Editing an antibody against a Pseudoalteromonas STAS domain protein

The surface this antibody covers takes in the target's N-terminal strand, the loops beside it and parts of nearby helices, mixing polar groups with hydrophobic patches. The target is a STAS domain-containing protein from Pseudoalteromonas, possibly just one domain of it.

Target sequence: MKFINKYGQVSLQCEQNIIIADFSGNVNASLVSAFANSLLTQVAQFANKPWGYISNSQTLLAATPQAEQQLTLLTSAMVHKGCIASAYIFDSSIVINQMQRILDNAGLNMDIRPCLFNSLAQAKAFVNKTMTEKAMQLLCMQKSQA

Starting antibody Fv: VH: QVQLQQSGAELVKPGASVKLSCKASGYTFTNSLIYWVKQRPGQGLEWIGEILPFTGFTNFNEKFKSKATLTVDKSSSTAYMQLSSLTSEDSAVYYCTRDDESDYWGQGTLVTVSA VL: DIQMTQSPASLSVSVGETVTITCRASENIGNFLAWYQQKQGKSPQLLVYAASKLDDGVPSRFSGSGSGTQYSLKINSLQSEDFGSYYCQHDYSYPYTFGGGTKLEIK

Structure prediction before any mutation:
Amino acid sequence: MKFINKYGQVSLQCEQNIIIADFSGNVNASLVSAFANSLLTQVAQFANKPWGYISNSQTLLAATPQAEQQLTLLTSAMVHKGCIASAYIFDSSIVINQMQRILDNAGLNMDIRPCLFNSLAQAKAFVNKTMTEKAMQLLCMQKSQA
Amino acid sequence: QVQLQQSGAELVKPGASVKLSCKASGYTFTNSLIYWVKQRPGQGLEWIGEILPFTGFTNFNEKFKSKATLTVDKSSSTAYMQLSSLTSEDSAVYYCTRDDESDYWGQGTLVTVSA
Amino acid sequence: DIQMTQSPASLSVSVGETVTITCRASENIGNFLAWYQQKQGKSPQLLVYAASKLDDGVPSRFSGSGSGTQYSLKINSLQSEDFGSYYCQHDYSYPYTFGGGTKLEIK
């Protein structure tokens, strides 16, 4: 799935239970709205089962303040709908700072720096490891409650 | 080649509704937002709102939120705008346009509201 | 809503002259600005996007510039086909408002 406007574009891929987004250029509210609606349609297919997210967005330059607000709402919705691991590939310090604000404003007590990577392969390894560890924690909780 | 073909001119009475169409061809209809724009004679351009054909999701200029309804038919690659409770203020040319790397505009549809 | 103040409202010029049209936004729009040309009886056509990038097929005599709240469209060595109306539009935040337009007329 791919959306384009005059300023930027975004594509969305799904590999098993990992959603991979690739933003490029400059991002306004229209591009985020298109992305968010497509993402949440895909997430509904997971039926609240755990999934992971990767933003593979090396050529993303910046988002408008309104787009950042929409991404904050989207981030909160993603977590409520079963996103348990995320990783980010950004080259822009503006984008890194924006994503940290998004995490903060979504109410996630989370530092972005341990989730930043230089390649999709590294991001996938991190997300898969994180999801495996959280699945093992859930299994231990179920046994202790049984 | 990209084309946006709009429906023909409308002459309507105050208080009625009208539904305008915008048929897209020459590109992947679901990949780009469709904007709707109003142009009154001697007045500038006003952005009405947008629709994402993939999901049917819409965003509106608040001024037009109660006036306009945007829909799509993906099977025919056609976007629609319905204008309700028409007044003389709604007499204008209405354009559809694709927001993409290289946008295209429809030829416009003249709506005339007269008693 | 962000207001777009465009000037001049009209301009009478001769072929070969250089023209500058300005657009002022009521707040910073981060180069989310487009310029459109509308010839008499036709739909608008994109000239410039992202403040300074020419759309495909637009002659190099057109250029866009500016940042923040102040933007300009320049037409070097005006040609007879350049007469018509010009509009700026921002798409920084909803709603995506247009400037009031500049009518460019032959002198």
């Amino acid at each position: 799935m791919k959306f384009i406007n005059k300023y930027g574009q975004v594509s969305l891929q799904c590999e098993q239970n990992i959603i991979i987004a690739d933003f490029s250029g400059n991002v306004n509210a229209s591009l985020v709205s298109a992305f968010a609606n497509s993402l949440l349609t895909q997430v509904a297919q997971f039926a609240n089962k755990p999934w992971g997210y990767i933003s593979n967005s090396q050529t993303l330059l910046a988002a408008t303040p309104q787009a950042e607000q929409q991404l904050t709402l989207l981030t909160s919705a993603m977590v409520h709908k079963g996103c348990i691991a995320s990783a980010y590939i950004f080259d822009s310090s503006i984008v890194i700072n924006q994503m940290q604000r998004i995490l903060d404003n979504a109410g996630l007590n989370m530092d972005i720096r341990p989730c930043l990577f230089n390649s999709l392969a590294q991001a996938k390894a991190f997300v898969n490891k994180t999801m495996t560890e959280k699945a093992m924690q859930l299994l231990c909780m179920q046994k202790s409650q049984a | 080649q990209v084309q946006l073909q709009q429906s023909g001119a409308e002459l309507v009475k105050p208080g009625a509704s009208v539904k305008l169409s915008c048929k897209a061809s020459g590109y992947t209809f679901t990949n780009s937002l469709i904007y709707w724009v109003k142009q009154r004679p001697g007045q500038g351009l006003e952005w009405i709102g947008e629709i994402l054909p993939f999901t049917g999701f819409t965003n509106f200029n608040e001024k037009f939120k109660s006036k306009a309804t945007l829909t799509v038919d993906k099977s025919s690659s056609t976007a629609y705008m319905q204008l309700s409770s028409l007044t003389s203020e709604d007499s204008a040319v209405y354009y559809c346009t694709r927001d993409d790397e290289s946008d295209y505009w429809g030829q416009g549809t003249l709506v005339t509201v007269s008693a | 809503d962000i207001q777009m103040t465009q000037s001049p409202a009209s301009l009478s010029v001769s072929v070969g002259e250089t023209v500058t049209i300005t657009c002022r936004a009521s707040e910073n729009i981060g180069n989310f600005l487009a310029w459109y040309q509308q010839k008499q009886g036709k739909s608008p056509q994109l000239l410039v996007y992202a403040a300074s990038k020419l759309d495909d097929g637009v002659p190099s005599r057109f250029s866009g510039s500016g940042s923040g709240t102040q933007y300009s469209l320049k037409i070097n060595s005006l040609q007879s086909e350049d007469f018509g109306s010009y509009y700026c539009q921002h798409d920084y935040s909803y709603p995506y408002t247009f400037g009031g337009g500049t009518k460019l007329e032959i002198k």

Every structure and every effect on binding described here is computed, not measured. Heavy-chain residues carry the prefix H:, light-chain residues carry L:, and residues without a prefix belong to the target. Numbering is sequential along each chain. Each mutant is compared with the parent sequence, meaning the best design so far.

What does L:Y92->T, in CDR-L3, do to binding?

Prediction: The mutant is predicted to bind more weakly. The tyrosine rests against target T64 and P65, whereas threonine only grazes A29, T64 and Q66. It is probably too short to replace the ring, and a new hydrogen bond from H:T55 to N37 does not compensate. The edit is dropped.

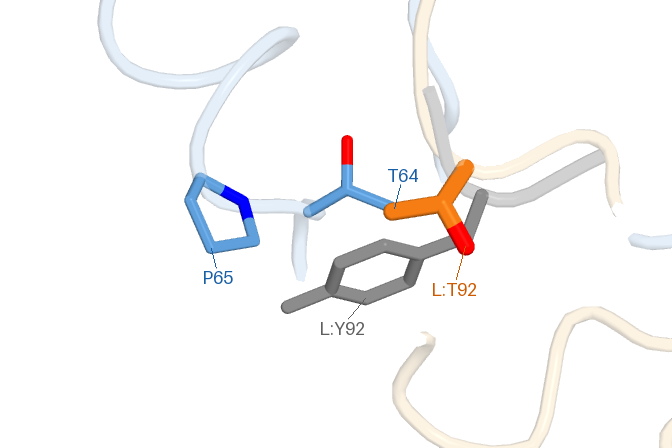
L:Y92->T beside target T64 and P65, with the old side chain gray, the new one orange and target residues blue. In every panel, a dashed line is a polar contact in that particular model; the text counts only contacts that most of the models share.

How does L:Y92->K fare at the same position?

Prediction: The modelled interface deteriorates sharply. Lysine still lies against T64 and P65, so reach alone seems insufficient. A flat ring plausibly suits this uncharged patch better than a flexible, charged chain. Tyrosine stays.

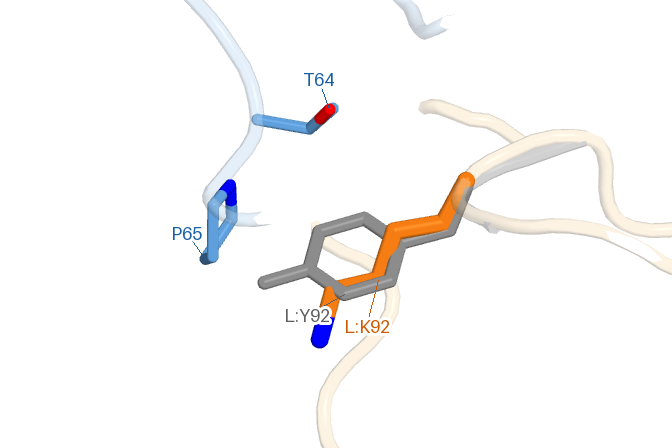
L:Y92->K beside target T64 and P65.

What follows from H:S32->I, in CDR-H1?

Prediction: Modelled binding is essentially unchanged. Serine only brushes target I4, and isolatedly placed isoleucine finds no lasting contact, so its hydrophobic bulk appears to go unused. L:Y94 also loses a hydrogen bond to S30. The parent sequence stands.

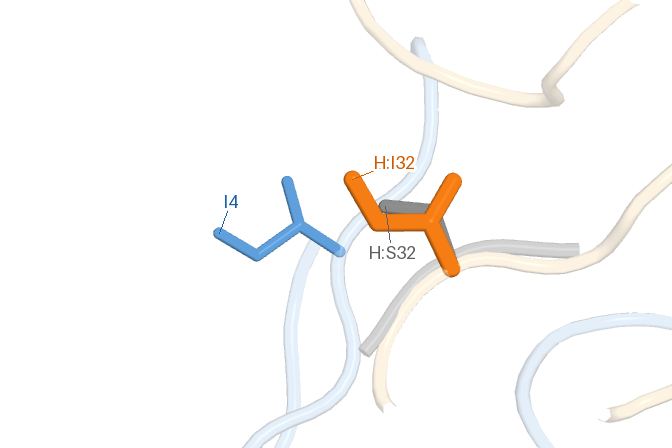
H:S32->I near target I4.

What happens with H:F57->Y, which adds a hydroxyl in CDR-H2?

Prediction: The mutant is about as likely to bind, by the model. The ring keeps its contact with target N37 and now meets S33, to which L:Y94 gains a hydrogen bond. Extra contacts need not bring a benefit, and the edit is not kept.

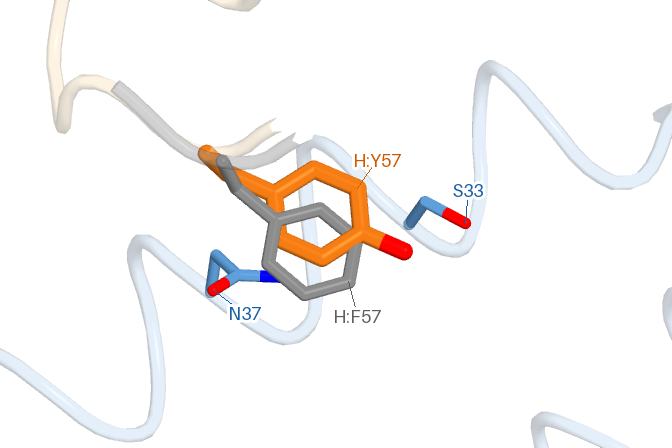
H:F57->Y beside target S33 and N37.

What about H:T55->I in CDR-H2 together with L:F32->M in CDR-L1?

Prediction: This is a poorer predicted binder. Isoleucine sits against target N37 as threonine does. Methionine retains the phenylalanine's contacts with Y7, N26, N28 and T64 but loses V27, while H:F54 loses S38. Giving up the broad ring may matter, but either edit could be responsible. Neither is retained.

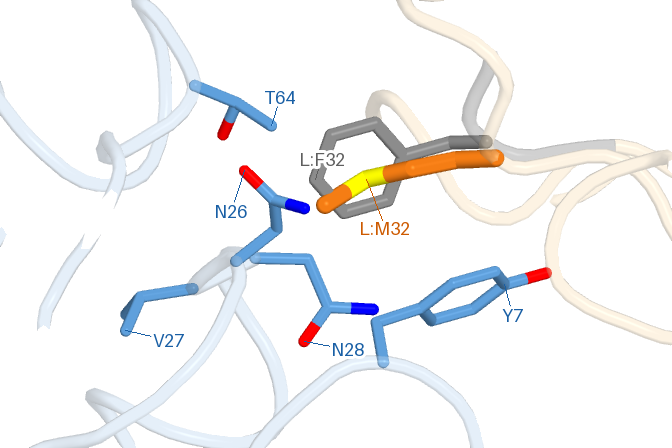
L:F32->M among target Y7, N26, V27, N28 and T64.

How does the design respond to H:D103->Y, in CDR-H3?

Prediction: The modelled interface is much the same. Aspartate has no stable target contact here, while tyrosine leans on K6. L:Y94 loses a hydrogen bond to S30, so gain and loss may cancel. Aspartate remains.

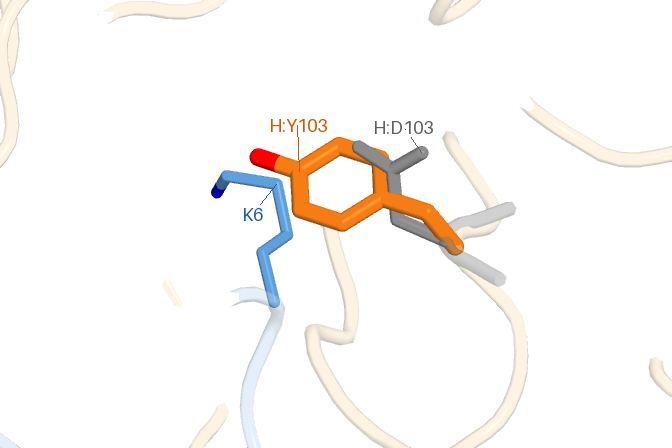
H:D103->Y beside target K6.

What comes of pairing H:L33->I, in CDR-H1, with L:Y92->F?

Prediction: Predicted binding holds level. Isoleucine touches target S30 as leucine does, and phenylalanine preserves the contacts with T64 and P65. Together with the threonine and lysine mutants, this suggests that L:92 needs its ring more than its hydroxyl. Neither edit is carried forward.

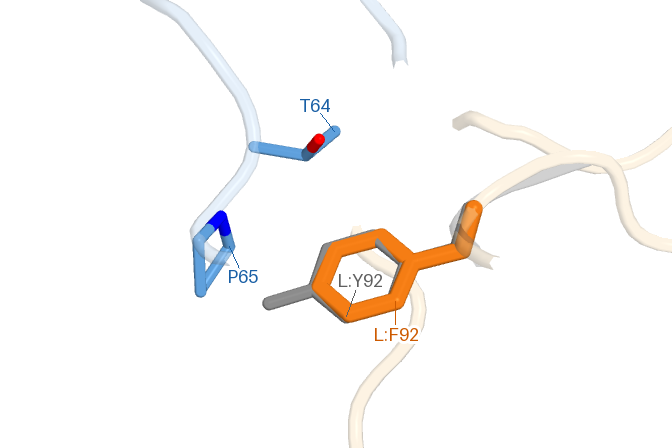
L:Y92->F beside target T64 and P65.

And H:L33->Q on its own?

Prediction: The mutant is predicted to bind more tightly. Glutamine keeps leucine's contact with target S30 and adds a hydrogen bond to its backbone. The amide likely satisfies a polar group that neither leucine nor isoleucine can. This becomes the parent sequence.

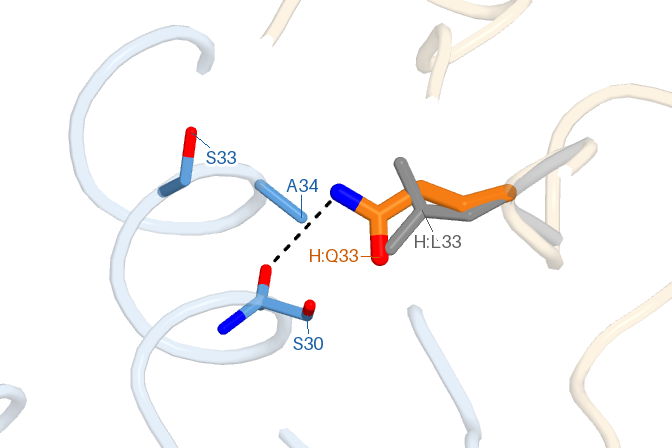
H:L33->Q near target S30, S33 and A34.

What is the effect of H:T55->S?

Prediction: Modelled binding hardly moves. Removing threonine's methyl group leaves only a glancing contact with target N37, suggesting that this packing contributes little. Threonine stays.

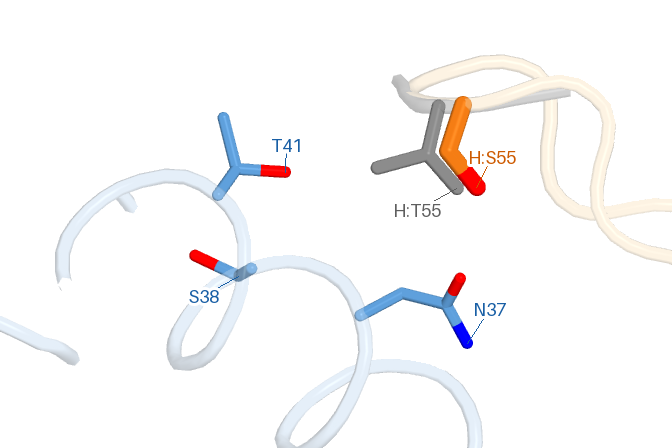
H:T55->S near target N37, S38 and T41.

What happens when CDR-L3 receives both L:D91->T and L:S93->G?

Prediction: The mutant is far less likely to bind, by the model. In the parent sequence, L:D91 forms a salt bridge with target K6, hydrogen-bonds to and packs against Y7, and bonds through its backbone to N28. L:S93 touches Q66. The mutant cannot be placed reliably, so its contacts are unknown. Losing the charge or loosening the loop with glycine could each be to blame. Both edits are discarded.

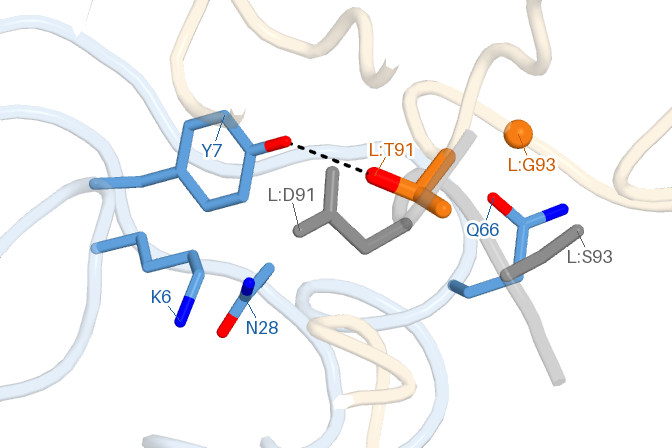
L:D91->T and L:S93->G with target K6, Y7, N28 and Q66.

How do H:T55->R and H:N59->H fare together in CDR-H2?

Prediction: The pair makes a much poorer predicted binder. Arginine keeps the contact with target N37 and adds a hydrogen bond to T41, while histidine preserves asparagine's bond to S33. H:L52 gains contact with S33, and H:F54 loses F3. These shifts do not readily explain so large a drop or single out either edit. The parent sequence stands.

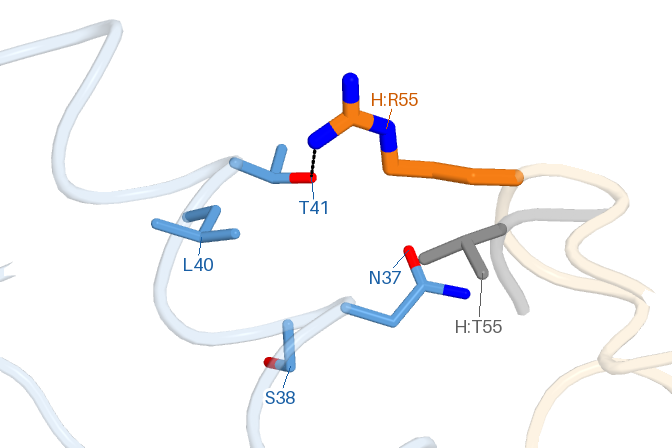
H:T55->R near target N37, S38, L40 and T41.

What does H:D99->Y do in CDR-H3?

Prediction: The modelled interface improves. Aspartate touches target N5 and holds K6 by a salt bridge and a hydrogen bond to its backbone. Tyrosine gives up K6, keeps N5, reaches S30 and hydrogen-bonds to N28. Meanwhile H:D103 forms a salt bridge with K6, probably offsetting the lost one. The gain comes despite H:N31 losing its backbone bond to I4, H:F54 losing F3 and L:F32 losing N26. The edit joins the parent sequence.

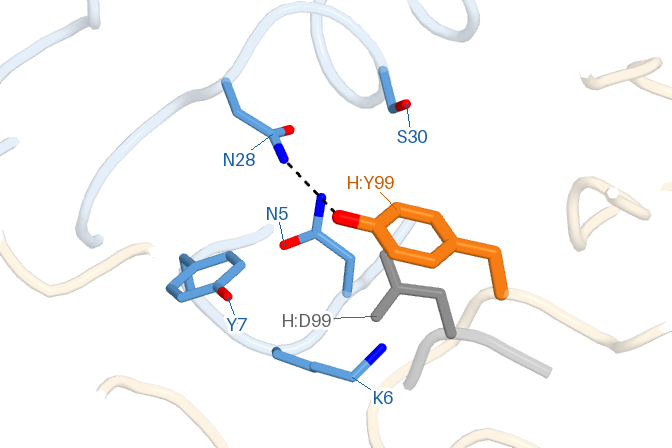
H:D99->Y among target N5, K6, Y7, N28 and S30.

What results from H:D100->G, in CDR-H3, combined with L:S93->Q?

Prediction: The mutant is more likely to bind, by the model. Aspartate only skims target I4, N5 and K6, whereas glycine makes a backbone-to-backbone hydrogen bond with K6. Glutamine touches Q66 as serine does. H:N31 and H:S32 bond to the backbone of I4 and H:F54 regains F3, although L:L46 loses K6 and L:Y94 stops packing against Q66. Glycine may let the loop settle against the target's backbone, but neither edit is tested alone. Both are carried forward.

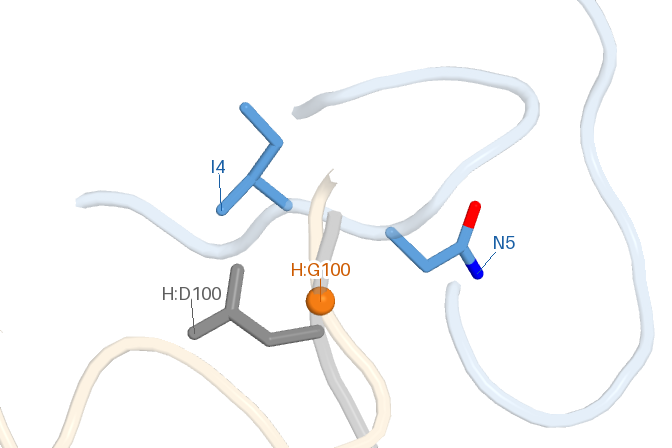
H:D100->G near target I4 and N5.

How does H:T55->S behave in this parent sequence?

Prediction: The mutant is a comparable predicted binder. Serine again just grazes target N37, and L:Y94 gains a hydrogen bond to S33. The methyl group still seems dispensable, but the edit is not adopted.

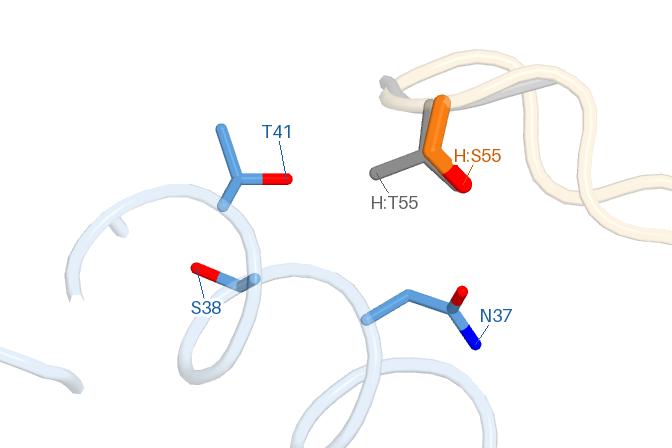
H:T55->S beside target N37, S38 and T41.

What does L:F32->Y do?

Prediction: The modelled interface neither improves nor deteriorates appreciably. Both rings pack against target Y7, N28 and T64, and the hydroxyl finds no hydrogen-bond partner on the target. Phenylalanine stays.

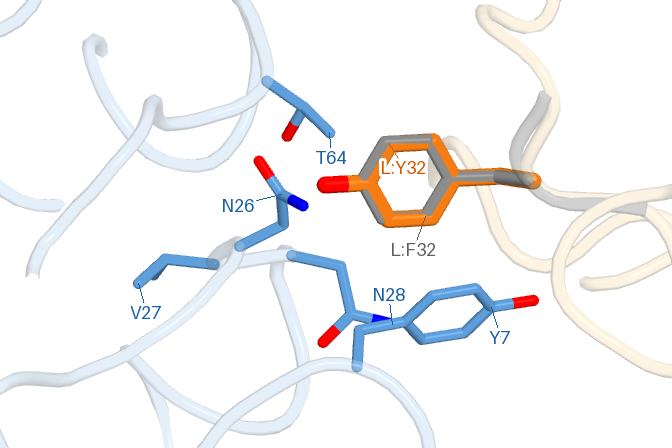
L:F32->Y among target Y7, N26, V27, N28 and T64.

The best design overall carries H:L33->Q, H:D99->Y, H:D100->G and L:S93->Q. It is a far better predicted binder than the starting antibody, and its interface is modelled with confidence.

Final sequence: VH: QVQLQQSGAELVKPGASVKLSCKASGYTFTNSQIYWVKQRPGQGLEWIGEILPFTGFTNFNEKFKSKATLTVDKSSSTAYMQLSSLTSEDSAVYYCTRYGESDYWGQGTLVTVSA VL: DIQMTQSPASLSVSVGETVTITCRASENIGNFLAWYQQKQGKSPQLLVYAASKLDDGVPSRFSGSGSGTQYSLKINSLQSEDFGSYYCQHDYQYPYTFGGGTKLEIK

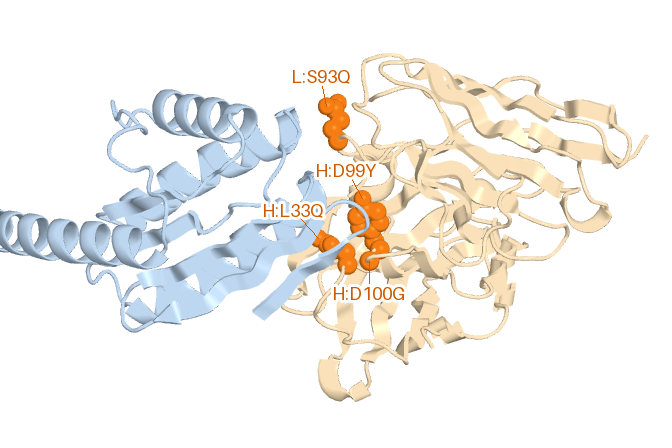
The final complex, with the target pale blue, the binder pale orange and side chains that differ from the start shown as orange spheres.

What, then, does this target want? The predictions favor polar partners around target S30 and N28: glutamine at H:33 and tyrosine at H:99, alongside the hydrogen bonds that H:E50, L:Y94 and L:Y96 make to S30. They favor an aromatic ring at L:92 over T64 and P65, and accept phenylalanine or tyrosine at L:32 and H:57. H:L52 and H:F54 supply hydrophobic cover for F3.

In the best model, aspartates at L:91 and H:103 pair with K6, while H:N31, H:S32 and H:G100 bond to the backbone of I4 or K6. Glycine at H:100 is favored in combination with glutamine at L:93, and a small threonine or serine suffices at H:55.

The predictions argue against threonine and especially lysine at L:92. They also disfavor H:T55->I with L:F32->M and, more strongly, L:D91->T with L:S93->G and H:T55->R with H:N59->H, although the share of each edit within those pairs is unknown.